The binder covers a broad surface of alanine racemase from Ligilactobacillus salivarius, where helices and loops present a mixture of aromatic, aliphatic and charged side chains. It is a 76-residue minibinder that lays its first helix across this surface, with a second helix adding further contacts. All structures and binding effects described here are computed, and none has been measured in a laboratory.

Target sequence: MVIGRHRNTRAIISLEAIKHNVATQISKLKDGQSLFAVVKANAYGHGMIPVAKAAKEAGANGFCVAIIDEGIALRESGIKDPILILGVNPASEAVCMAKHDLSVAVGTLEFLTEAQKLLQEEKQRLKIHLALDTGMGRIGFRNTEDLKEAVDFIEKHSDQLKCEGVFTHFSTADSKDPAYFEKQSQKFDELVGVLKKKPKYIHQANSATALWHPNFEGNLVRMGISMYGLNPSGDMIDETWNLEPALSLESELVAVKEVEAGSSIGYGATYTSSQSEWIGTVPIGYADGWLRRMQGFKVLIDGQYCEIVGRVCMDQFMVRLPKKYDLGTKVTLIGENNGKVITAQDVANYADTIHYEIMCNITERVPRIYK

Starting binder: RKYNLDDEDDLEEKEFIESLYEDQLEELSMQYLFFLDEYKKNAKDKELRKKYKKKIKQIKEAFKKFFKRFEKFLAR

Co-folded model of the target and the binder:
Amino acid sequence: MVIGRHRNTRAIISLEAIKHNVATQISKLKDGQSLFAVVKANAYGHGMIPVAKAAKEAGANGFCVAIIDEGIALRESGIKDPILILGVNPASEAVCMAKHDLSVAVGTLEFLTEAQKLLQEEKQRLKIHLALDTGMGRIGFRNTEDLKEAVDFIEKHSDQLKCEGVFTHFSTADSKDPAYFEKQSQKFDELVGVLKKKPKYIHQANSATALWHPNFEGNLVRMGISMYGLNPSGDMIDETWNLEPALSLESELVAVKEVEAGSSIGYGATYTSSQSEWIGTVPIGYADGWLRRMQGFKVLIDGQYCEIVGRVCMDQFMVRLPKKYDLGTKVTLIGENNGKVITAQDVANYADTIHYEIMCNITERVPRIYK
Amino acid sequence: RKYNLDDEDDLEEKEFIESLYEDQLEELSMQYLFFLDEYKKNAKDKELRKKYKKKIKQIKEAFKKFFKRFEKFLAR
Repeated sequence: MVIGRHRNTRAIISLEAIKHNVATQISKLKDGQSLFAVVKANAYGHGMIPVAKAAKEAGANGFCVAIIDEGIALRESGIKDPILILGVNPASEAVCMAKHDLSVAVGTLEFLTEAQKLLQEEKQRLKIHLALDTGMGRIGFRNTEDLKEAVDFIEKHSDQLKCEGVFTHFSTADSKDPAYFEKQSQKFDELVGVLKKKPKYIHQANSATALWHPNFEGNLVRMGISMYGLNPSGDMIDETWNLEPALSLESELVAVKEVEAGSSIGYGATYTSSQSEWIGTVPIGYADGWLRRMQGFKVLIDGQYCEIVGRVCMDQFMVRLPKKYDLGTKVTLIGENNGKVITAQDVANYADTIHYEIMCNITERVPRIYK
Repeated sequence: RKYNLDDEDDLEEKEFIESLYEDQLEELSMQYLFFLDEYKKNAKDKELRKKYKKKIKQIKEAFKKFFKRFEKFLAR
């Protein structure tokens, strides 16, 4: 992937916003509670290493990643804190994870038995978070008998295996009724209740629930989307915690022209001017991750909402301007511009998707600039 | 866009985006359980009960919106 360094189209990442959001969450934790910063997927497109370092500076106690290579990259950057790999991994990688001091989610006795043999041969010890299957049948130990067997195996082989944590995911369910999660929570408590020794970390899900719930029962919060300043519910629940969005998406006008009434704009002539008007060109397109269906949405220029007209092209799109603007005038796609705001959630709502996708779709062709 | 699930690259991209929906579902589920717990703990406090009942209604609407979008995504 080529980085577009010679266009003034940039994703601006505020590390101060990251630190603010983490510190806000930290301020709501009780004694004995810890926070792991979720930095998987390249920190949801923000840049994993700079975000992880900012989160650590703000008091994060560790990190969650999706894959082994993300964990290795954090270690190579100098991170010494706990790193938990949430993804499913083969036991053949157990020695690699142990040598890089990575903790891993484990949901089967088969993993433990195979990993123990490899770890013994290489004189390594692997930290385990036991995944509990609380109702979906996807990943994890499903009952108290299987969980006890796994814990007993780990204790018998403590030279190679350490039970560092226990957790569950609340995944997609057969039922769309939120009450289904009550059953999953009850099952989690039942399973944890059979443990003779509680592991260091007991955690249920990615959540900013400590922002809403100072008495949360777990002792580890996996801080996800709220670290990036976005409301975990999207826009459905009033946010009172003053989270700061970390990502802005900015560009500039590279062409400005006046068109006559009846002019067709953009590929496929999907927009025709009804009167004489000014049209600007913005150098970002669908190859940068700005979706084609953003036609008709708005950008901000000089505090004015300007409509995207015509199709979003591979490398650019057009906007209707209220007046002639100079070339190089700032265009804000996500962020604040002269007192007006377009949020990632606003973009997601228009695109009929979630804000995670909006941020993760911004390709590496758009350089990330850290402030 | 529509995915060709016989194409390994399309399958991997769709599974990646599906994991993002799973991340939001985890956030919604924890908010629901929190608001429900607070509602039950504060059943005798009229103002807190009203507050958390409102939050439960809001999170239920968030689940509806989420699943509507998720169903559309799965069809892509």

Each variant is built on the reference, the best design so far, and compared with it. The starting binder is the first reference.

In our computational screen, methionine in place of Leu25, tryptophan in place of Ser29, asparagine in place of Tyr32 and proline in place of Lys65 are together predicted to weaken binding. On the first helix, Met25 keeps the leucine's contacts, but Trp29 loses target Phe170 and Asn32 gives up target Pro178, Ala179 and Glu182. Pro65 makes no lasting contact and may distort the second helix.

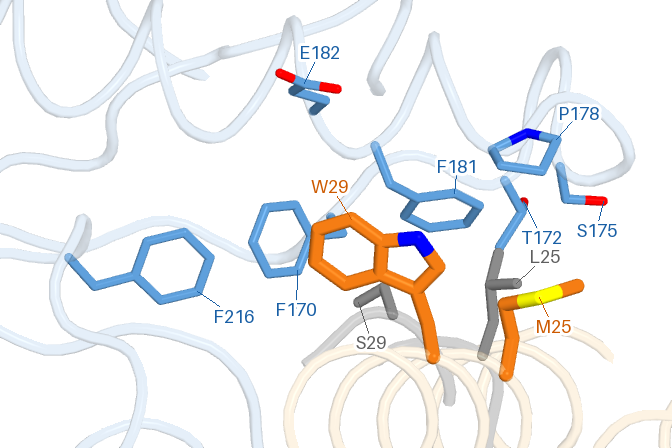
Tryptophan in place of Ser29 and methionine in place of Leu25 near target Phe170, Thr172 and Phe181, with old side chains gray, new ones orange and target residues blue. Only one of the repeated predictions is pictured each time, with dashes for its possible hydrogen bonds; some don't hold up in repeat predictions, and the text doesn't count them.

The variant with phenylalanine in place of Met30 and tryptophan in place of Phe35 is predicted to bind more weakly than the reference. Phe30 stays against target Phe170 and Ala205 but trades Ser207 and Phe216 for Gln204 and Ala210, while Trp35 loses target Ile237. Both first-helix positions remain hydrophobic, so shape may be the difficulty.

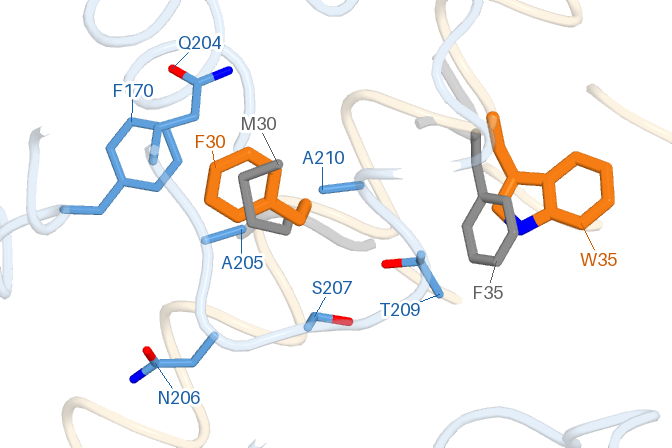
Phenylalanine in place of Met30 and tryptophan in place of Phe35, with target Phe170, Ala205 and Ser207.

With isoleucine in place of Tyr21, tyrosine in place of Glu26, alanine in place of Glu27 and glutamate in place of Met30, predicted affinity comes out far behind the reference. The binder cannot be placed reliably, so its new contacts are unknown. The changes remove first-helix side chains that hydrogen-bond to target Thr353 and His169, and put a charge where methionine lay against target Phe170 and Phe216. Any of these could be costly.

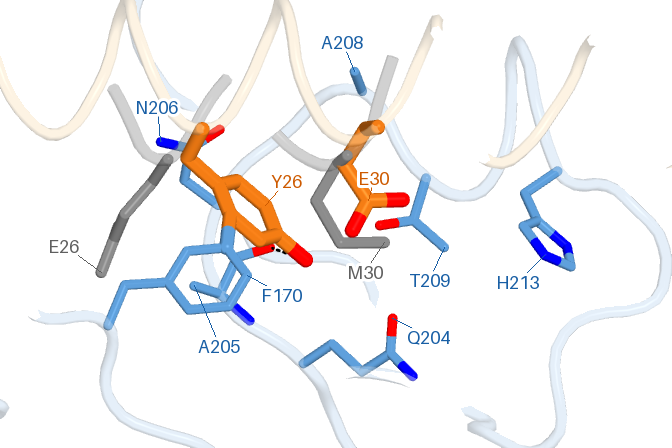
Tyrosine in place of Glu26 and glutamate in place of Met30, with target Phe170, Ala205 and Asn206.

Given isoleucine in place of Leu25, methionine in place of Glu27, arginine in place of Lys60 and valine in place of Lys65, modelled engagement with the target fades sharply. Ile25 retains target Thr172 and Phe181, while Met27 loses target Asn206. On the second helix, Arg60 gains a salt bridge to target Asp177, and Val65 forfeits one to target Asp235. These modest exchanges do not explain so large a drop.

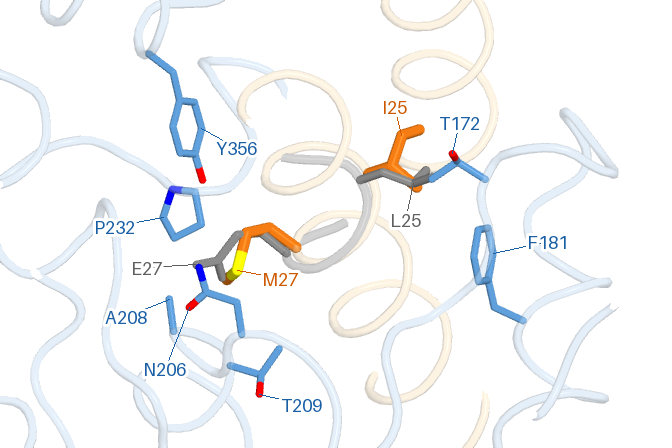
Methionine in place of Glu27 and isoleucine in place of Leu25, with target Thr172, Phe181, Asn206 and Pro232.

Once aspartate in place of Glu27 and tyrosine in place of Arg76 are introduced, the design is expected to become a weaker binder. The shorter Asp27 hydrogen-bonds to target Tyr356 but no longer reaches Asn206 or Ser207. At the binder's C-terminus, Tyr76 loses the salt bridge to target Glu357. Either lost reach or lost charge could be responsible.

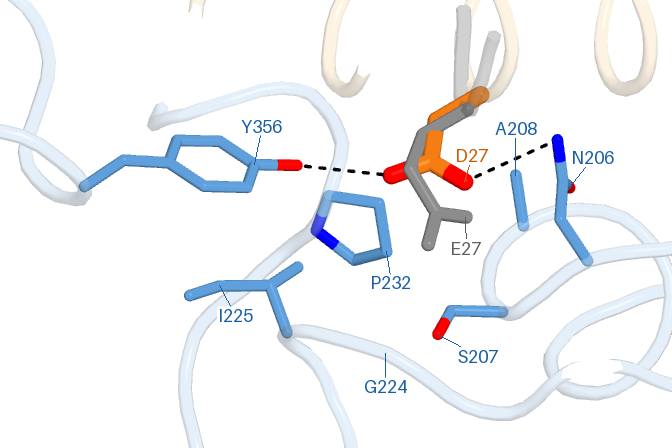
Aspartate in place of Glu27, with target Asn206, Ser207, Pro232 and Tyr356.

Leucine in place of Glu26, phenylalanine in place of Glu27, and asparagine in place of both Gln31 and Gln58 are together predicted to weaken binding. Phe27 spreads over target Trp212, Pro232 and Ile237, and Asn31 hydrogen-bonds to target His213. However, Leu26 loses the hydrogen bond to target His169, Asn58 leaves target Ile237, and binder Asp23 loses its bond to target Tyr44. The added hydrophobic contact apparently fails to repay these losses.

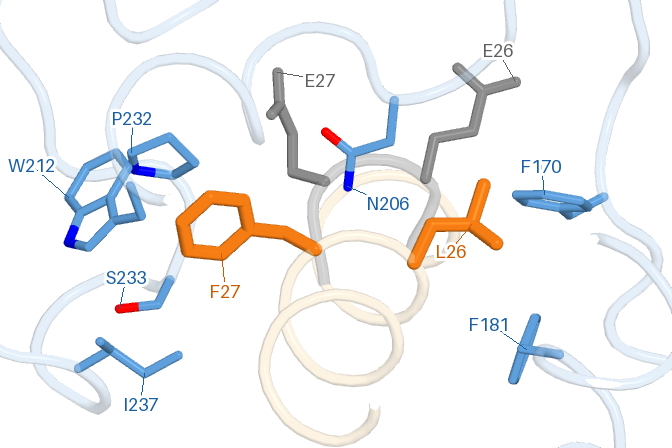
Phenylalanine in place of Glu27 and leucine in place of Glu26, with target Phe170, Asn206, Trp212 and Pro232.

A variant carrying phenylalanine in place of Tyr21, arginine in place of Gln24, methionine in place of Glu27 and glutamate in place of Lys60 is expected to bind far more weakly than the reference. Phe21 still touches target Ile354 but lacks the hydroxyl that bonded to Thr353. Arg24 reaches the backbone of target Pro232 while leaving Tyr356, and Glu60 makes no lasting contact. Met27 loses target Asn206 and Ser207. Every replacement of Glu27 has accompanied a setback, suggesting that glutamate suits this polar patch, although it never changes alone.

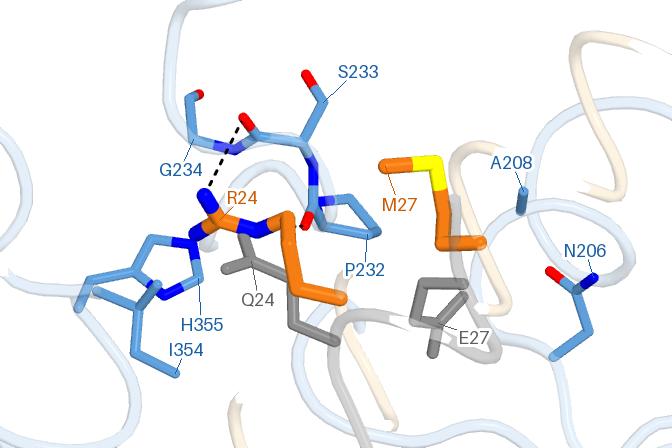
Arginine in place of Gln24 and methionine in place of Glu27, with target Asn206, Pro232, Ser233 and Ile354.

With leucine in place of Arg1, arginine in place of Gln31, phenylalanine in place of Leu33 and glutamine in place of Phe67, computed affinity falls behind the reference. The binder's first residue stays free of the target. Arg31 pairs with target Glu239, Phe33 adds target Trp212, and Gln67 hydrogen-bonds to target Ser175. Yet the whole binder shifts, losing the bond from its Tyr21 to target Thr353, so the local gains may come at the expense of overall fit.

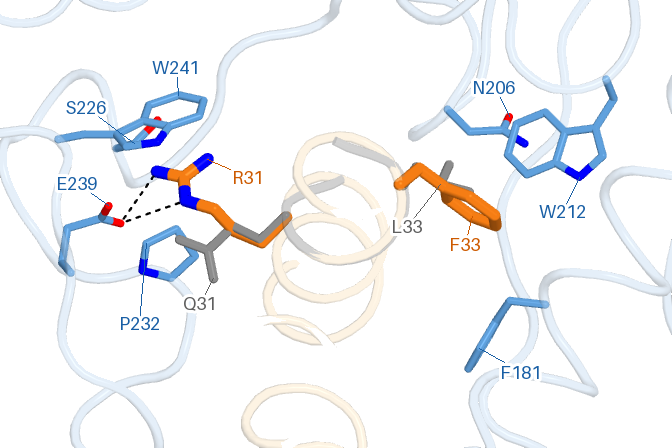
Phenylalanine in place of Leu33 and arginine in place of Gln31 near target Phe181, Trp212 and Glu239, with the old binder laid onto the new pose.

With aspartate in place of Glu26 and alanine in place of Phe34, modelled engagement likely remains steady, and the reference is kept. Asp26 preserves the hydrogen bond to target His169, and Ala34 still touches target Trp212 and His213. Both first-helix positions seem to tolerate a smaller side chain that maintains these contacts.

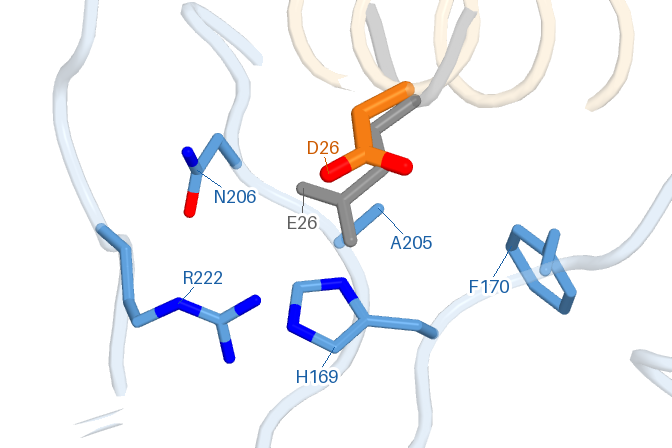
Aspartate in place of Glu26, with target His169, Ala205 and Asn206.

Once lysine in place of Phe34 and tryptophan in place of Phe63 are introduced, the design becomes a weaker binder in the prediction. Lys34 exchanges target His213 for Thr209, bringing a charge beside Trp212. On the second helix, Trp63 adds hydrogen bonding to the backbone of target Ser175 and Lys176, but binder Lys40 loses its salt bridge to target Glu182. The new charge or the broken pair may outweigh that gain.

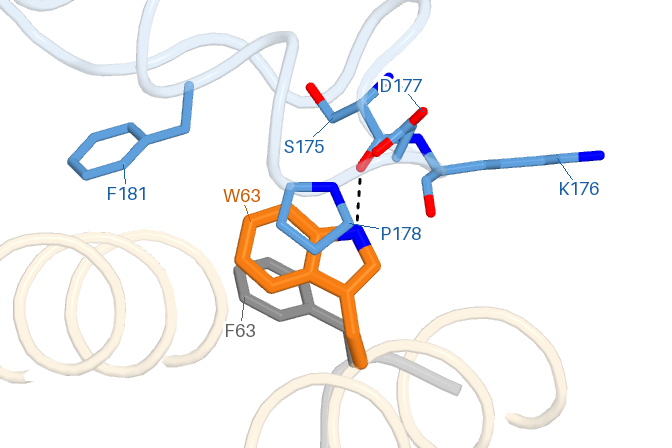
Tryptophan in place of Phe63, with target Ser175, Lys176, Pro178 and Phe181.

In the screen, arginine in place of Glu13, tyrosine in place of Leu25, isoleucine in place of Leu33 and aspartate in place of Phe67 are predicted to strengthen binding. Arg13 hydrogen-bonds to target Asn361, where glutamate had no stable partner. Tyr25 lies along the target loop from Phe170 to Lys176 and bonds to the backbone of Asp174, a setting suited to a ring with a polar tip. Ile33 keeps target Phe170 and Phe181, and Asp67 turns simple contact with target Lys176 into a salt bridge. Credit cannot be divided among the four changes, and all enter the new reference.

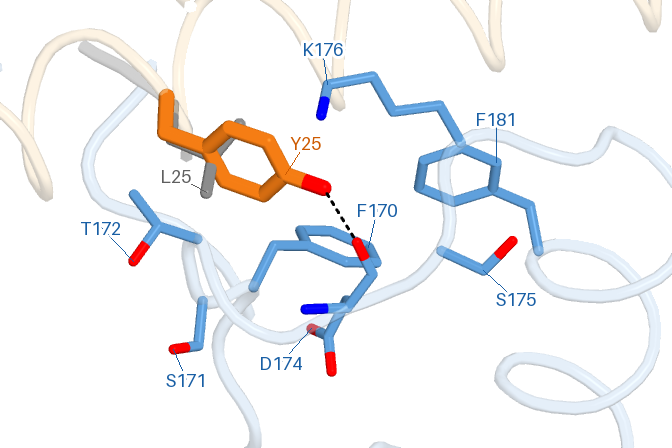
Tyrosine in place of Leu25, with target Phe170, Thr172, Asp174 and Lys176.

The variant with glutamine in place of Met30 and serine in place of Asp37 is expected to bind on par with the reference, and is not carried forward. Gln30 leaves target Phe170 but hydrogen-bonds to Thr209 and the backbone of Gln204, perhaps balancing the lost packing. Further along the first helix, Ser37 gives up only a glancing contact with target His213.

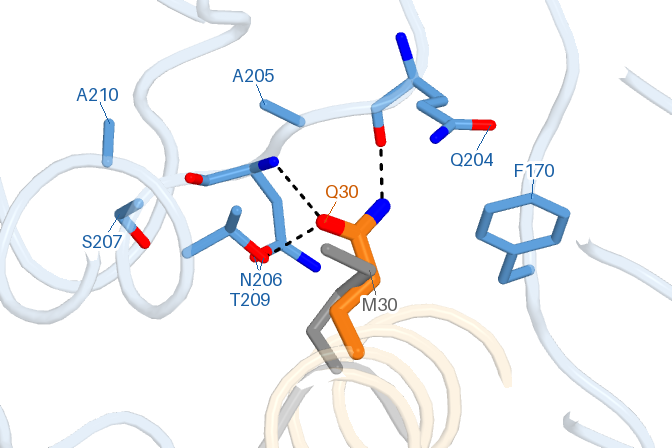
Glutamine in place of Met30, with target Phe170, Gln204 and Thr209.

For isoleucine in place of Tyr21, lysine in place of Phe35, valine in place of Leu36 and aspartate in place of Glu38, predicted affinity comes out far behind. No dependable arrangement of the complex emerges. In the reference, Tyr21 bonds to target Thr353, Phe35 rests against target Trp212 and Ile237, and Leu36 meets target Pro178. Disturbing these first-helix supports together plausibly unseats the binder.

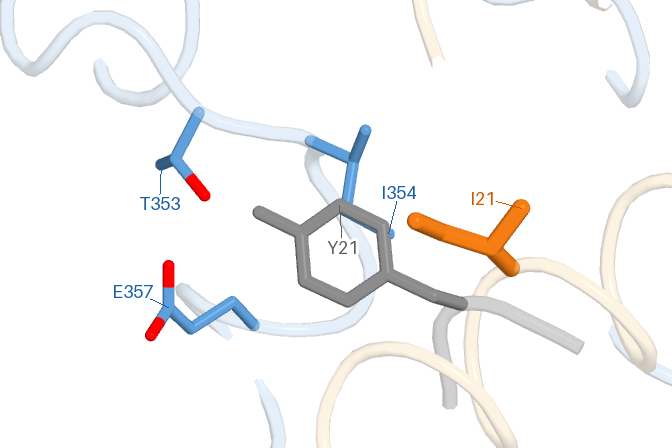
Isoleucine in place of Tyr21, with target Thr353, Ile354 and Glu357.

With glutamine in place of Met30 and lysine in place of Leu36, computed engagement fades greatly. This time Gln30 touches only target Phe170 and forms no hydrogen bonds to the target. Lys36 loses target Pro178, and binder Glu22 and Tyr25 lose their bonds to target Thr172 and Asp174. Because Gln30 was tolerated alongside Ser37, suspicion falls on the lysine, or on this particular pairing.

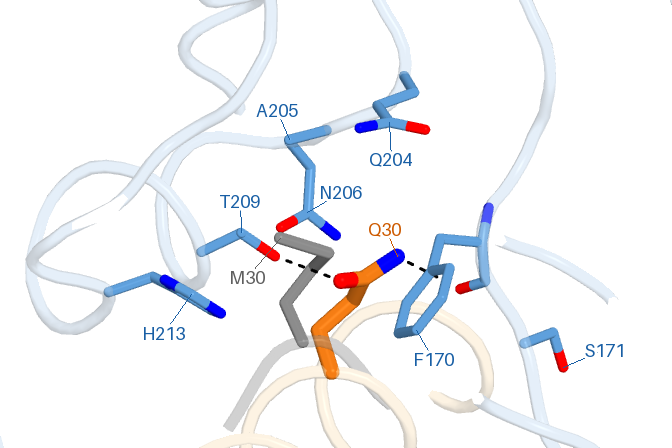
Glutamine in place of Met30, with target Phe170, Asn206 and His213.

Once methionine in place of Gln31 and valine in place of Lys65 are introduced, the design is predicted to become a tighter binder. Met31 keeps target Trp212 and Ser233 and adds Ala208, Pro232 and Ile237, a largely nonpolar group that should suit its flexible, hydrophobic chain. Val65 trades polar links to target Asp235 and Asn349 for contact with Met236. Since Val65 also appeared in a much poorer variant, Met31 may be the main contributor, but neither is isolated. Both are carried forward.

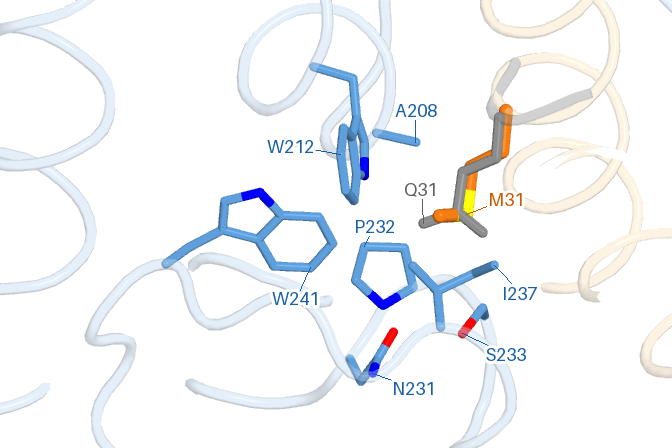
Methionine in place of Gln31, with target Ala208, Trp212, Pro232 and Ile237.

This is the best design overall. It differs from the start by Arg13, Tyr25, Met31, Ile33, Val65 and Asp67, and is predicted to bind better through a confidently modelled interface.

Final binder: RKYNLDDEDDLERKEFIESLYEDQYEELSMMYIFFLDEYKKNAKDKELRKKYKKKIKQIKEAFKVFDKRFEKFLAR

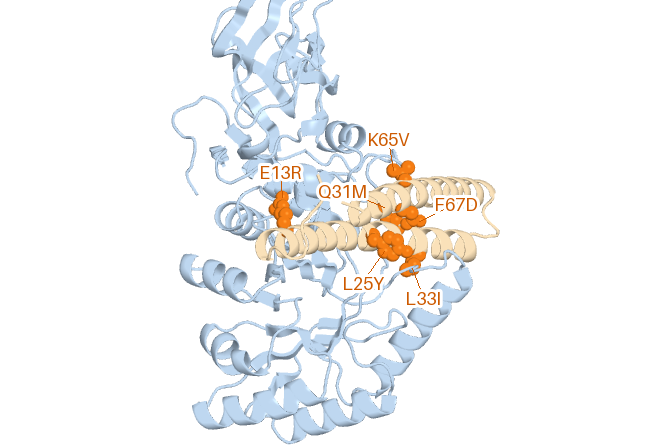
The whole final complex, with the target pale blue, the binder pale orange and side chains that differ from the start shown as orange spheres.

The predictions favor a first helix with a polar core. Keep Tyr21 for target Thr353, an acid at position 26 for target His169, and Glu27 for target Asn206 and Ser207. Binder Glu22 and Asp23, never varied, form salt bridges with target Arg138 and Lys40. Around this core, the favored side chains are mostly hydrophobic: Met31 and Phe35 against target Trp212 and Ile237, Ile33 against target Phe170 and Phe181, and Leu36 against target Pro178. Tyr25 and Arg13 add hydrogen bonds to target Thr172 and Asn361. On the second helix, the best design has valine at position 65 beside target Met236, aspartate at 67, and the unvaried Arg69 and Lys72 paired with target Asp352.

The predictions discourage replacing binder Tyr21 or Glu27, adding bulky rings at positions 29 and 30, placing lysine at positions 34 to 36, or putting proline in the second helix. Because every variant combines changes, these preferences are inferences. Extra contacts alone are an unreliable guide, and the predictions favor those that leave the polar core in place.